The target was a SWIM-type domain-containing protein from Desulfobacterales.

Target sequence: MTLSDNPFKELTWVDLMLWTNKRTVAAGKTFFQTKKVRQLAMTRTGGILAWVDAEEPFATRVEYNEGDLIAECTCQPLGNACIHAIAVIIEYIAHLKKQLDVPVAPPNDERFYLL

Starting nanobody, numbered sequentially along the chain: EVQLVESGGGLVQAGDSLRLSCTASGRTDSIKYMAWFRQAPGKEREFVSVINVQSGESDYADSVRGRFSISADSAKNTVYLQMNSLKPEDTAVYYCAVLKRFFGRSYYRAEYYDHWGQGTQVTVSS

This is the structural model for those sequences.
Amino acid sequence: MTLSDNPFKELTWVDLMLWTNKRTVAAGKTFFQTKKVRQLAMTRTGGILAWVDAEEPFATRVEYNEGDLIAECTCQPLGNACIHAIAVIIEYIAHLKKQLDVPVAPPNDERFYLL
Amino acid sequence: EVQLVESGGGLVQAGDSLRLSCTASGRTDSIKYMAWFRQAPGKEREFVSVINVQSGESDYADSVRGRFSISADSAKNTVYLQMNSLKPEDTAVYYCAVLKRFFGRSYYRAEYYDHWGQGTQVTVSS
Repeated sequence: MTLSDNPFKELTWVDLMLWTNKRTVAAGKTFFQTKKVRQLAMTRTGGILAWVDAEEPFATRVEYNEGDLIAECTCQPLGNACIHAIAVIIEYIAHLKKQLDVPVAPPNDERFYLL
Repeated sequence: EVQLVESGGGLVQAGDSLRLSCTASGRTDSIKYMAWFRQAPGKEREFVSVINVQSGESDYADSVRGRFSISADSAKNTVYLQMNSLKPEDTAVYYCAVLKRFFGRSYYRAEYYDHWGQGTQVTVSS
């Protein structure tokens, strides 16, 4: 995957709001701003994976499969996505803007097992 | 699969209001977004408004923002487009559309929508 082909790069605040809702986006932004996202990694299918530190650490994965944005989180969200997924997306976009590398998670990463 | 029926179009004068309805039937459990598009003669179909049917979050084309309002009644599988302060430039066939997936930044692109209604004519005279 190259930065020019990265589907996450073009996501806007309105896109995230329409995917979830205003409250979820606001809360996810707060998690990003307070540095709750750790160990950001790429999945081999072009998704992203991280720990998000809340009442406990949550494993969070976001995939962009065939133009569909899909989130999974150990918080077991009821809707399309949780605040943790929003935080991970914002963290990844921030990495892209700073031209920081994001490592690929190894196949045995425990977050794959937990999800 | 999913069938969409629009209603509420008509002939009105500039400054008038209209309310369009779109009712979905069939396999509606996979619907994530419903939208309105419009097509004037000789033009491409253009985005008007979209709503997330579960959350009620919505967005609008700049040309209609502040004049049009989209809402949903999930109990009736129906979305509405309240069109206020109508202008002759709003004259078009209005189409309801369904999106079962979210593509980010693609909700304004007609080619990504899964199902379409037959359209309802709105004509705004000077």

All structures and binding effects described here were computed from models rather than measured.

The first variant, F103H/G104A, altered the binder's CDR3, where F103 rested against target G67 and G104 grazed target L11, D15 and Y64. For this variant, predicted binding improved, and it became the baseline. H103 made only glancing contact, but A104 packed against target D15 and formed a backbone hydrogen bond with G67. That closer fit may have outweighed the hydrogen bonds lost by binder R101 and F102, although neither mutation was tested alone.

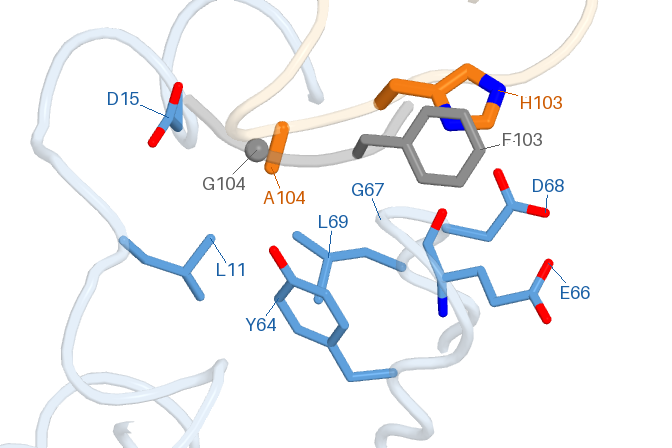
F103H/G104A near target D15, Y64 and G67, with old side chains gray, new ones orange and target residues blue. The close-ups each come from a single predicted structure, whose polar contacts are dashed; the description keeps to bonds found in a majority of the models.

F102R/H103T replaced a phenylalanine lying against target D15, L18 and W19, along with the histidine skirting target E66 to D68. The pair pushed predicted binding sharply downward, and no reliable pose emerged. A charged arginine may have been a poor match for the nonpolar surface of target L18 and W19.

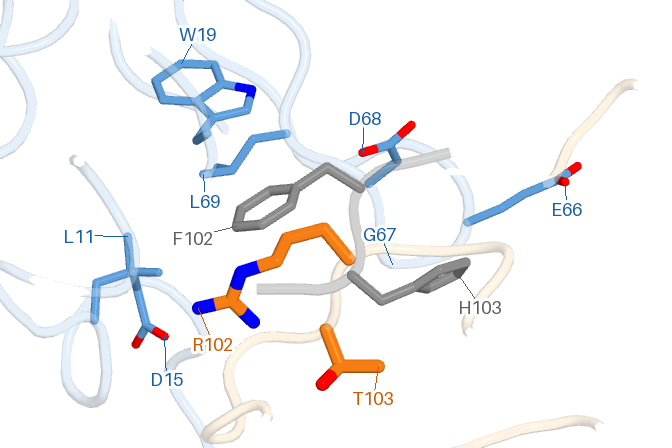
F102R/H103T with target D15, W19 and E66 to L69.

Y33T/A104Q changed the CDR1 tyrosine, which touched target L18 and hydrogen-bonded to its backbone, and the alanine beside target D15 and G67. The computed outcome was a greatly destabilized complex. The binder could not be placed with confidence. Glutamine may have been too large for the alanine's site, though the shorter side chain at binder position 33 could also have contributed.

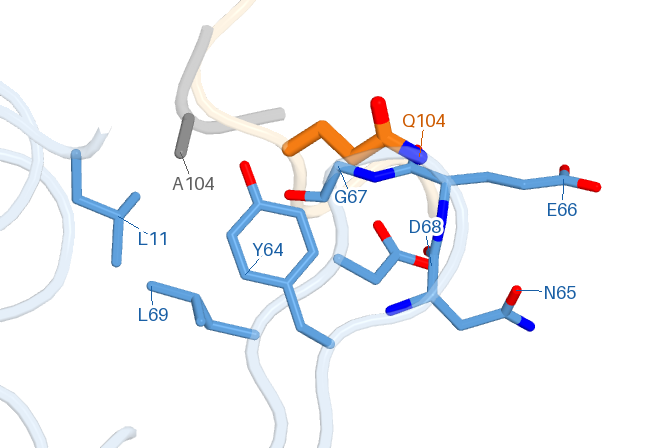
A104Q laid onto the baseline pose, near target L11 and Y64 to L69.

In K32Y/N52W, the original lysine only brushed target N80, while the CDR2 asparagine hydrogen-bonded to the backbone of target L18. Binding was predicted to deteriorate severely, and the docking geometry was uncertain. A bulky indole plausibly could not fit where a small amide had approached the target helix.

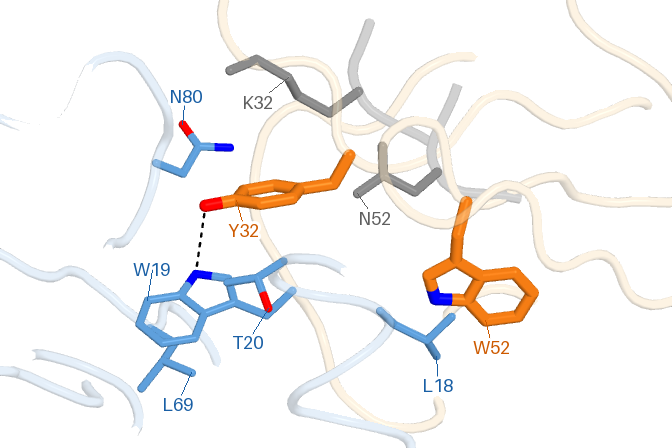
K32Y/N52W with target L18, W19, T20 and N80.

K32F/Y107W changed the same lysine together with a CDR3 tyrosine that leaned on target L18. These mutations moved predicted binding upward and were carried forward. F32 found no steady partner, whereas W107 spanned target V14 and L18 and hydrogen-bonded to D15. An indole offers both a broad nonpolar face and an NH donor, which appeared to suit this stretch of helix, though its share of the gain was not isolated.

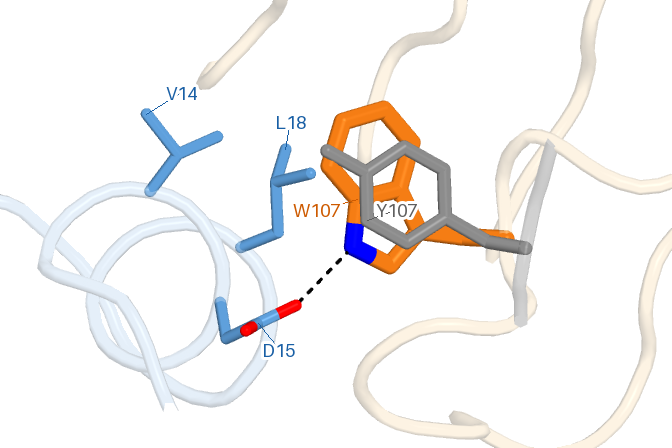
Y107W beside target V14, D15 and L18.

D59H/R105N replaced a CDR2 aspartate touching target V14 and a CDR3 arginine that formed a salt bridge with target E10. The modelled outcome was a less stable complex. H59 reached target V14 and L18, and N105 hydrogen-bonded to the backbone of E10. These neutral contacts may not have repaid the loss of the charge pair.

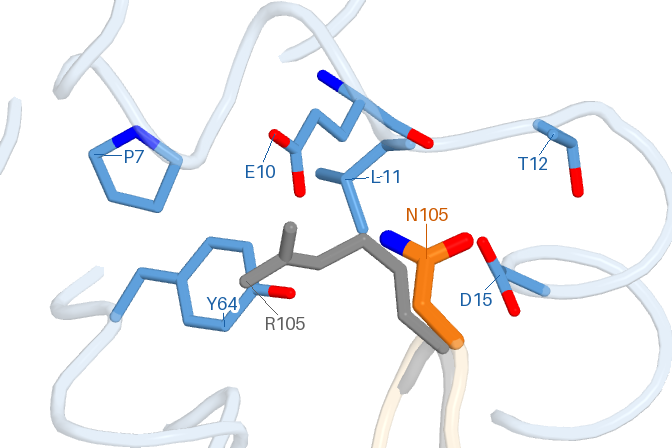
R105N near target E10, L11 and D15.

Y33L/S58D/W107M involved all three CDRs. Binder Y33 and W107 both packed against target L18 and made hydrogen bonds to its helix, while S58 skimmed target M17 and L18. For this variant, predicted binding deteriorated greatly. L33 and D58 scarcely reached target L18, and M107 touched D15 and L18 without the tryptophan's hydrogen bond or its contact with V14. Binder F102, A104 and R105 also lost contacts, suggesting that CDR3 had loosened more widely.

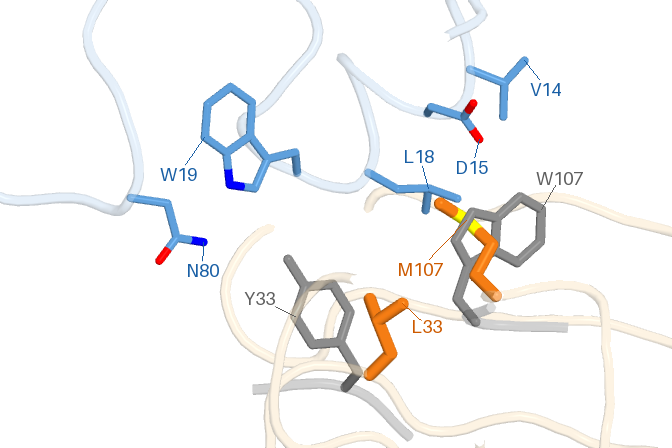
W107M and Y33L around target V14, D15, L18 and W19.

N52Y/F102V exchanged the asparagine bonded to the backbone of target L18 and the ring covering target D15, L18 and W19. In essence, it drove expected binding far downward. No dependable pose was obtained, but tyrosine may have crowded the first site while valine left the second underfilled.

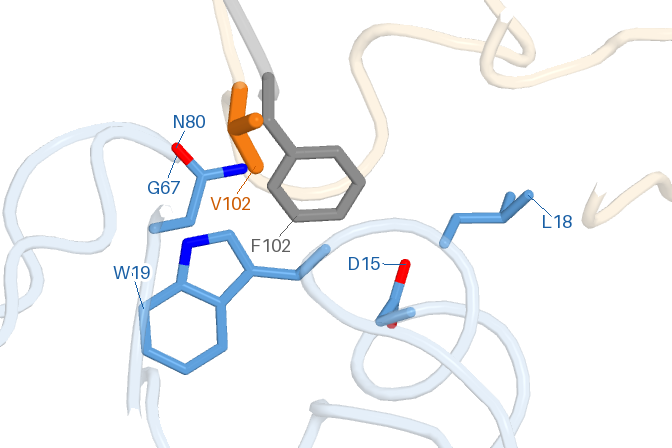
F102V superimposed on the baseline pose, near target D15, L18 and W19.

R105Y/W107Y replaced the arginine paired with target E10 and the tryptophan engaging target V14, D15 and L18. The predicted outcome was strong destabilization. Y105 lay against target E10, L11 and Y64 but could form no salt bridge, and Y107 retained only L18. Binder F102 also lost its packing against target D15 and L18. New aromatic contact at position 105 apparently could not make up for these losses along the helix.

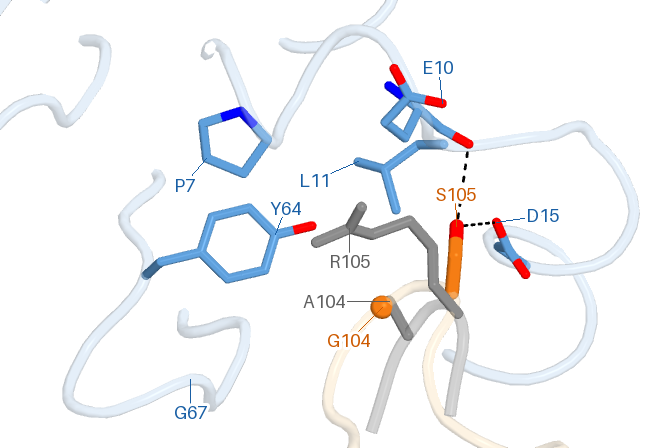
R105S/A104G near target E10, D15, Y64 and G67.

Correction of order: the variant V50I/A104G/R105S was tried just before R105Y/W107Y, from the same baseline. Binder V50 in CDR2 touched target L18, A104 sat against target D15, Y64 and G67, and R105 paired with target E10. Predicted binding remained about the same, and the baseline was kept. I50 still met target L18, G104 made only light contact, and S105 hydrogen-bonded to target D15 and the backbone of E10. New hydrogen bonds from binder Y33 to target N80 and from binder F102 to target L69 may have helped offset the lost packing and salt bridge.

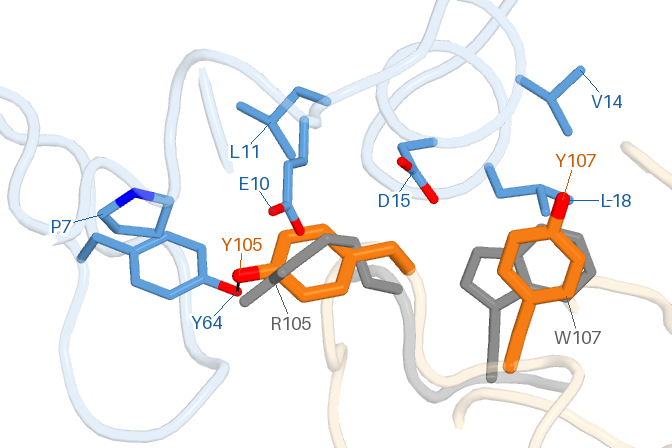
R105Y/W107Y with target E10, V14, D15, L18 and Y64.

S58M/A104N altered the serine at the edge of target M17 and L18 and the alanine fitted against target D15, Y64 and G67. The pair sent predicted binding steeply downward. M58 remained peripheral, while N104 kept contact with target Y64 but lost the backbone bond to G67, and neighboring CDR3 contacts fell away. As with glutamine, the likely difficulty was a side chain too large for position 104.

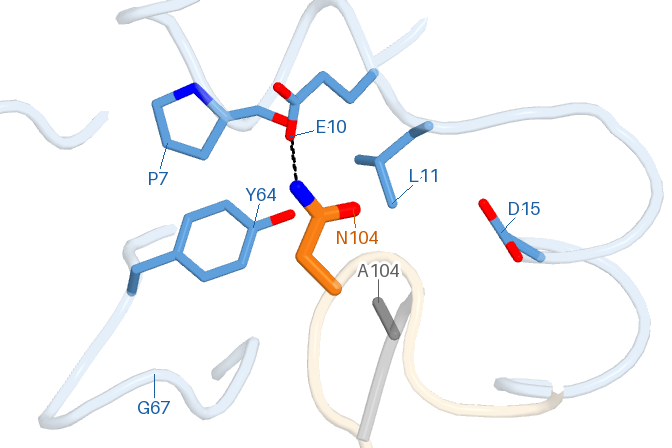
A104N among target L11, D15, Y64 and G67.

N52F/H103E replaced the asparagine bonded to target L18 and the histidine lightly touching target E66 to D68. The computed outcome was a much less stable complex, with no trustworthy pose. Phenylalanine could not reproduce the amide's hydrogen bond, and glutamate may have been repelled by target E66 and D68.

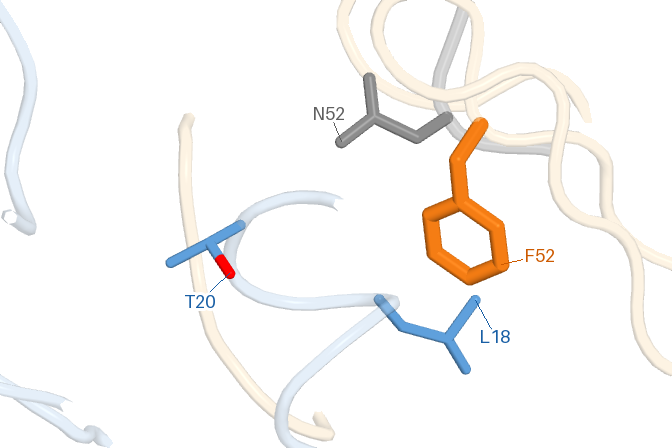
N52F next to target L18 and T20.

Y33L/E57D/L99M changed the tyrosine on target L18, a CDR2 glutamate lying along target M17, N21 and K22, and a CDR3 leucine with no steady target contact. For this variant, predicted binding improved, and it became the baseline. L33 packed against target L18 without a hydrogen bond, and D57 preserved the glutamate's contacts, including a bond to the backbone of K22. Binder F32 now reached target W19 and N80, and binder S55 met target N21. Shorter side chains may have allowed a closer approach, but Y33L had also appeared in a much poorer variant and could not be credited alone.

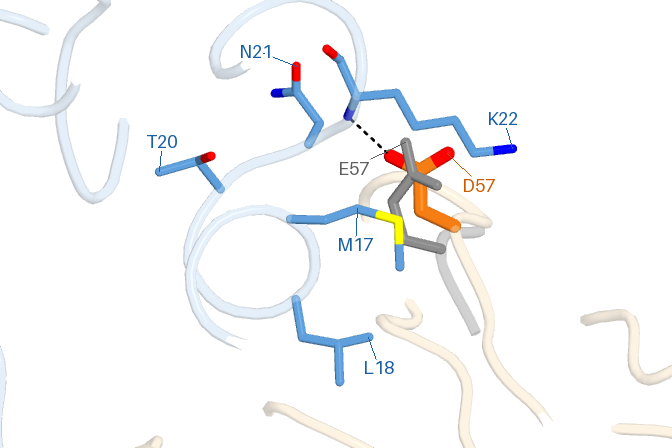
E57D alongside target M17, N21 and K22.

V50Y/N52Q enlarged the CDR2 valine that touched target L18 and the asparagine bonded to its backbone. Together they pushed modelled binding far downward. Y50 reached target V14 and L18, and Q52 kept the hydrogen bond, but the newly gained contacts of binder F32 and S55 disappeared. The added bulk may have shifted the neighboring loops.

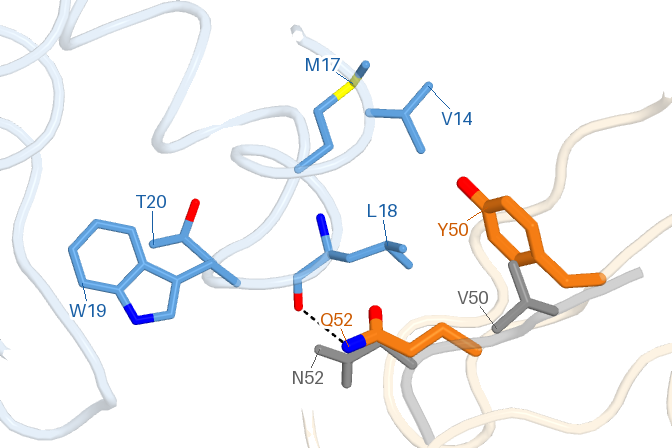
V50Y/N52Q against target V14, M17 and L18.

F32E/F102L removed the binder rings on target W19, of which F32 also touched target N80 and F102 also covered target D15 and L18. The predicted outcome was severe destabilization. E32 hardly reached target N80, and L102 held only W19. Reduced burial of nonpolar surface was a plausible cause.

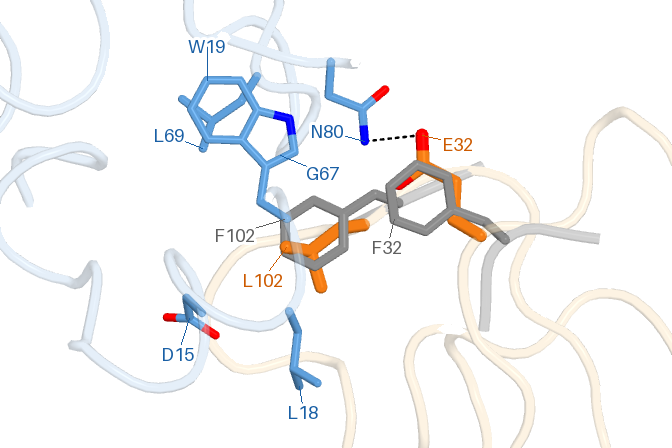
F32E/F102L around target D15, L18, W19 and N80.

V50I/R101N altered the valine on target L18 and a CDR3 arginine salt-bridged to target D68. For this variant, binding was expected to deteriorate. I50 still touched target L18, but N101 had no stable partner, and binder F32 and S55 lost their packing. Because V50I had appeared in a neutral variant, the missing salt bridge seemed the likelier cause.

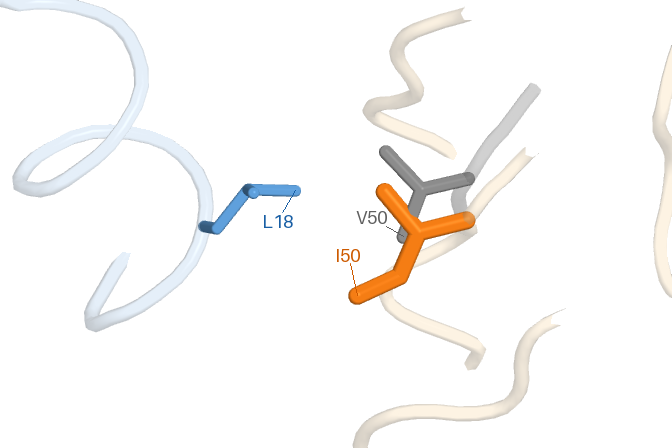
V50I beside target L18.

The best design carried K32F/Y33L/E57D/L99M/F103H/G104A/Y107W. It was predicted to bind far better than the starting nanobody, with a confidently modelled interface.

Final sequence: EVQLVESGGGLVQAGDSLRLSCTASGRTDSIFLMAWFRQAPGKEREFVSVINVQSGDSDYADSVRGRFSISADSAKNTVYLQMNSLKPEDTAVYYCAVMKRFHARSWYRAEYYDHWGQGTQVTVSS

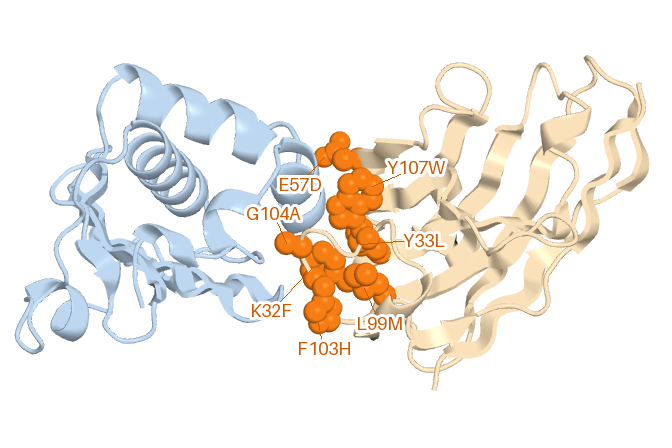
The final complex, with the target pale blue, the binder pale orange and side chains that differ from the start as orange spheres.

The predictions favored a binder that covered target V14, L18 and W19 with nonpolar side chains: aromatic F32, F102 and W107, supported by aliphatic L33 and V50. Polar contacts surrounded this core, with binder N52 and D57 bonding to the target backbone at L18 and K22, and binder W107 bonding to target D15. Arginines at binder positions 101 and 105 complemented target D68 and E10, although serine at 105 was tolerated in one combination. Binder position 104 was best kept small, as alanine or glycine.

The predictions disfavored anything larger than asparagine at binder position 52, amide side chains at 104, and replacement of F102 or W107. Since every variant combined mutations, these preferences remained inferences about individual positions.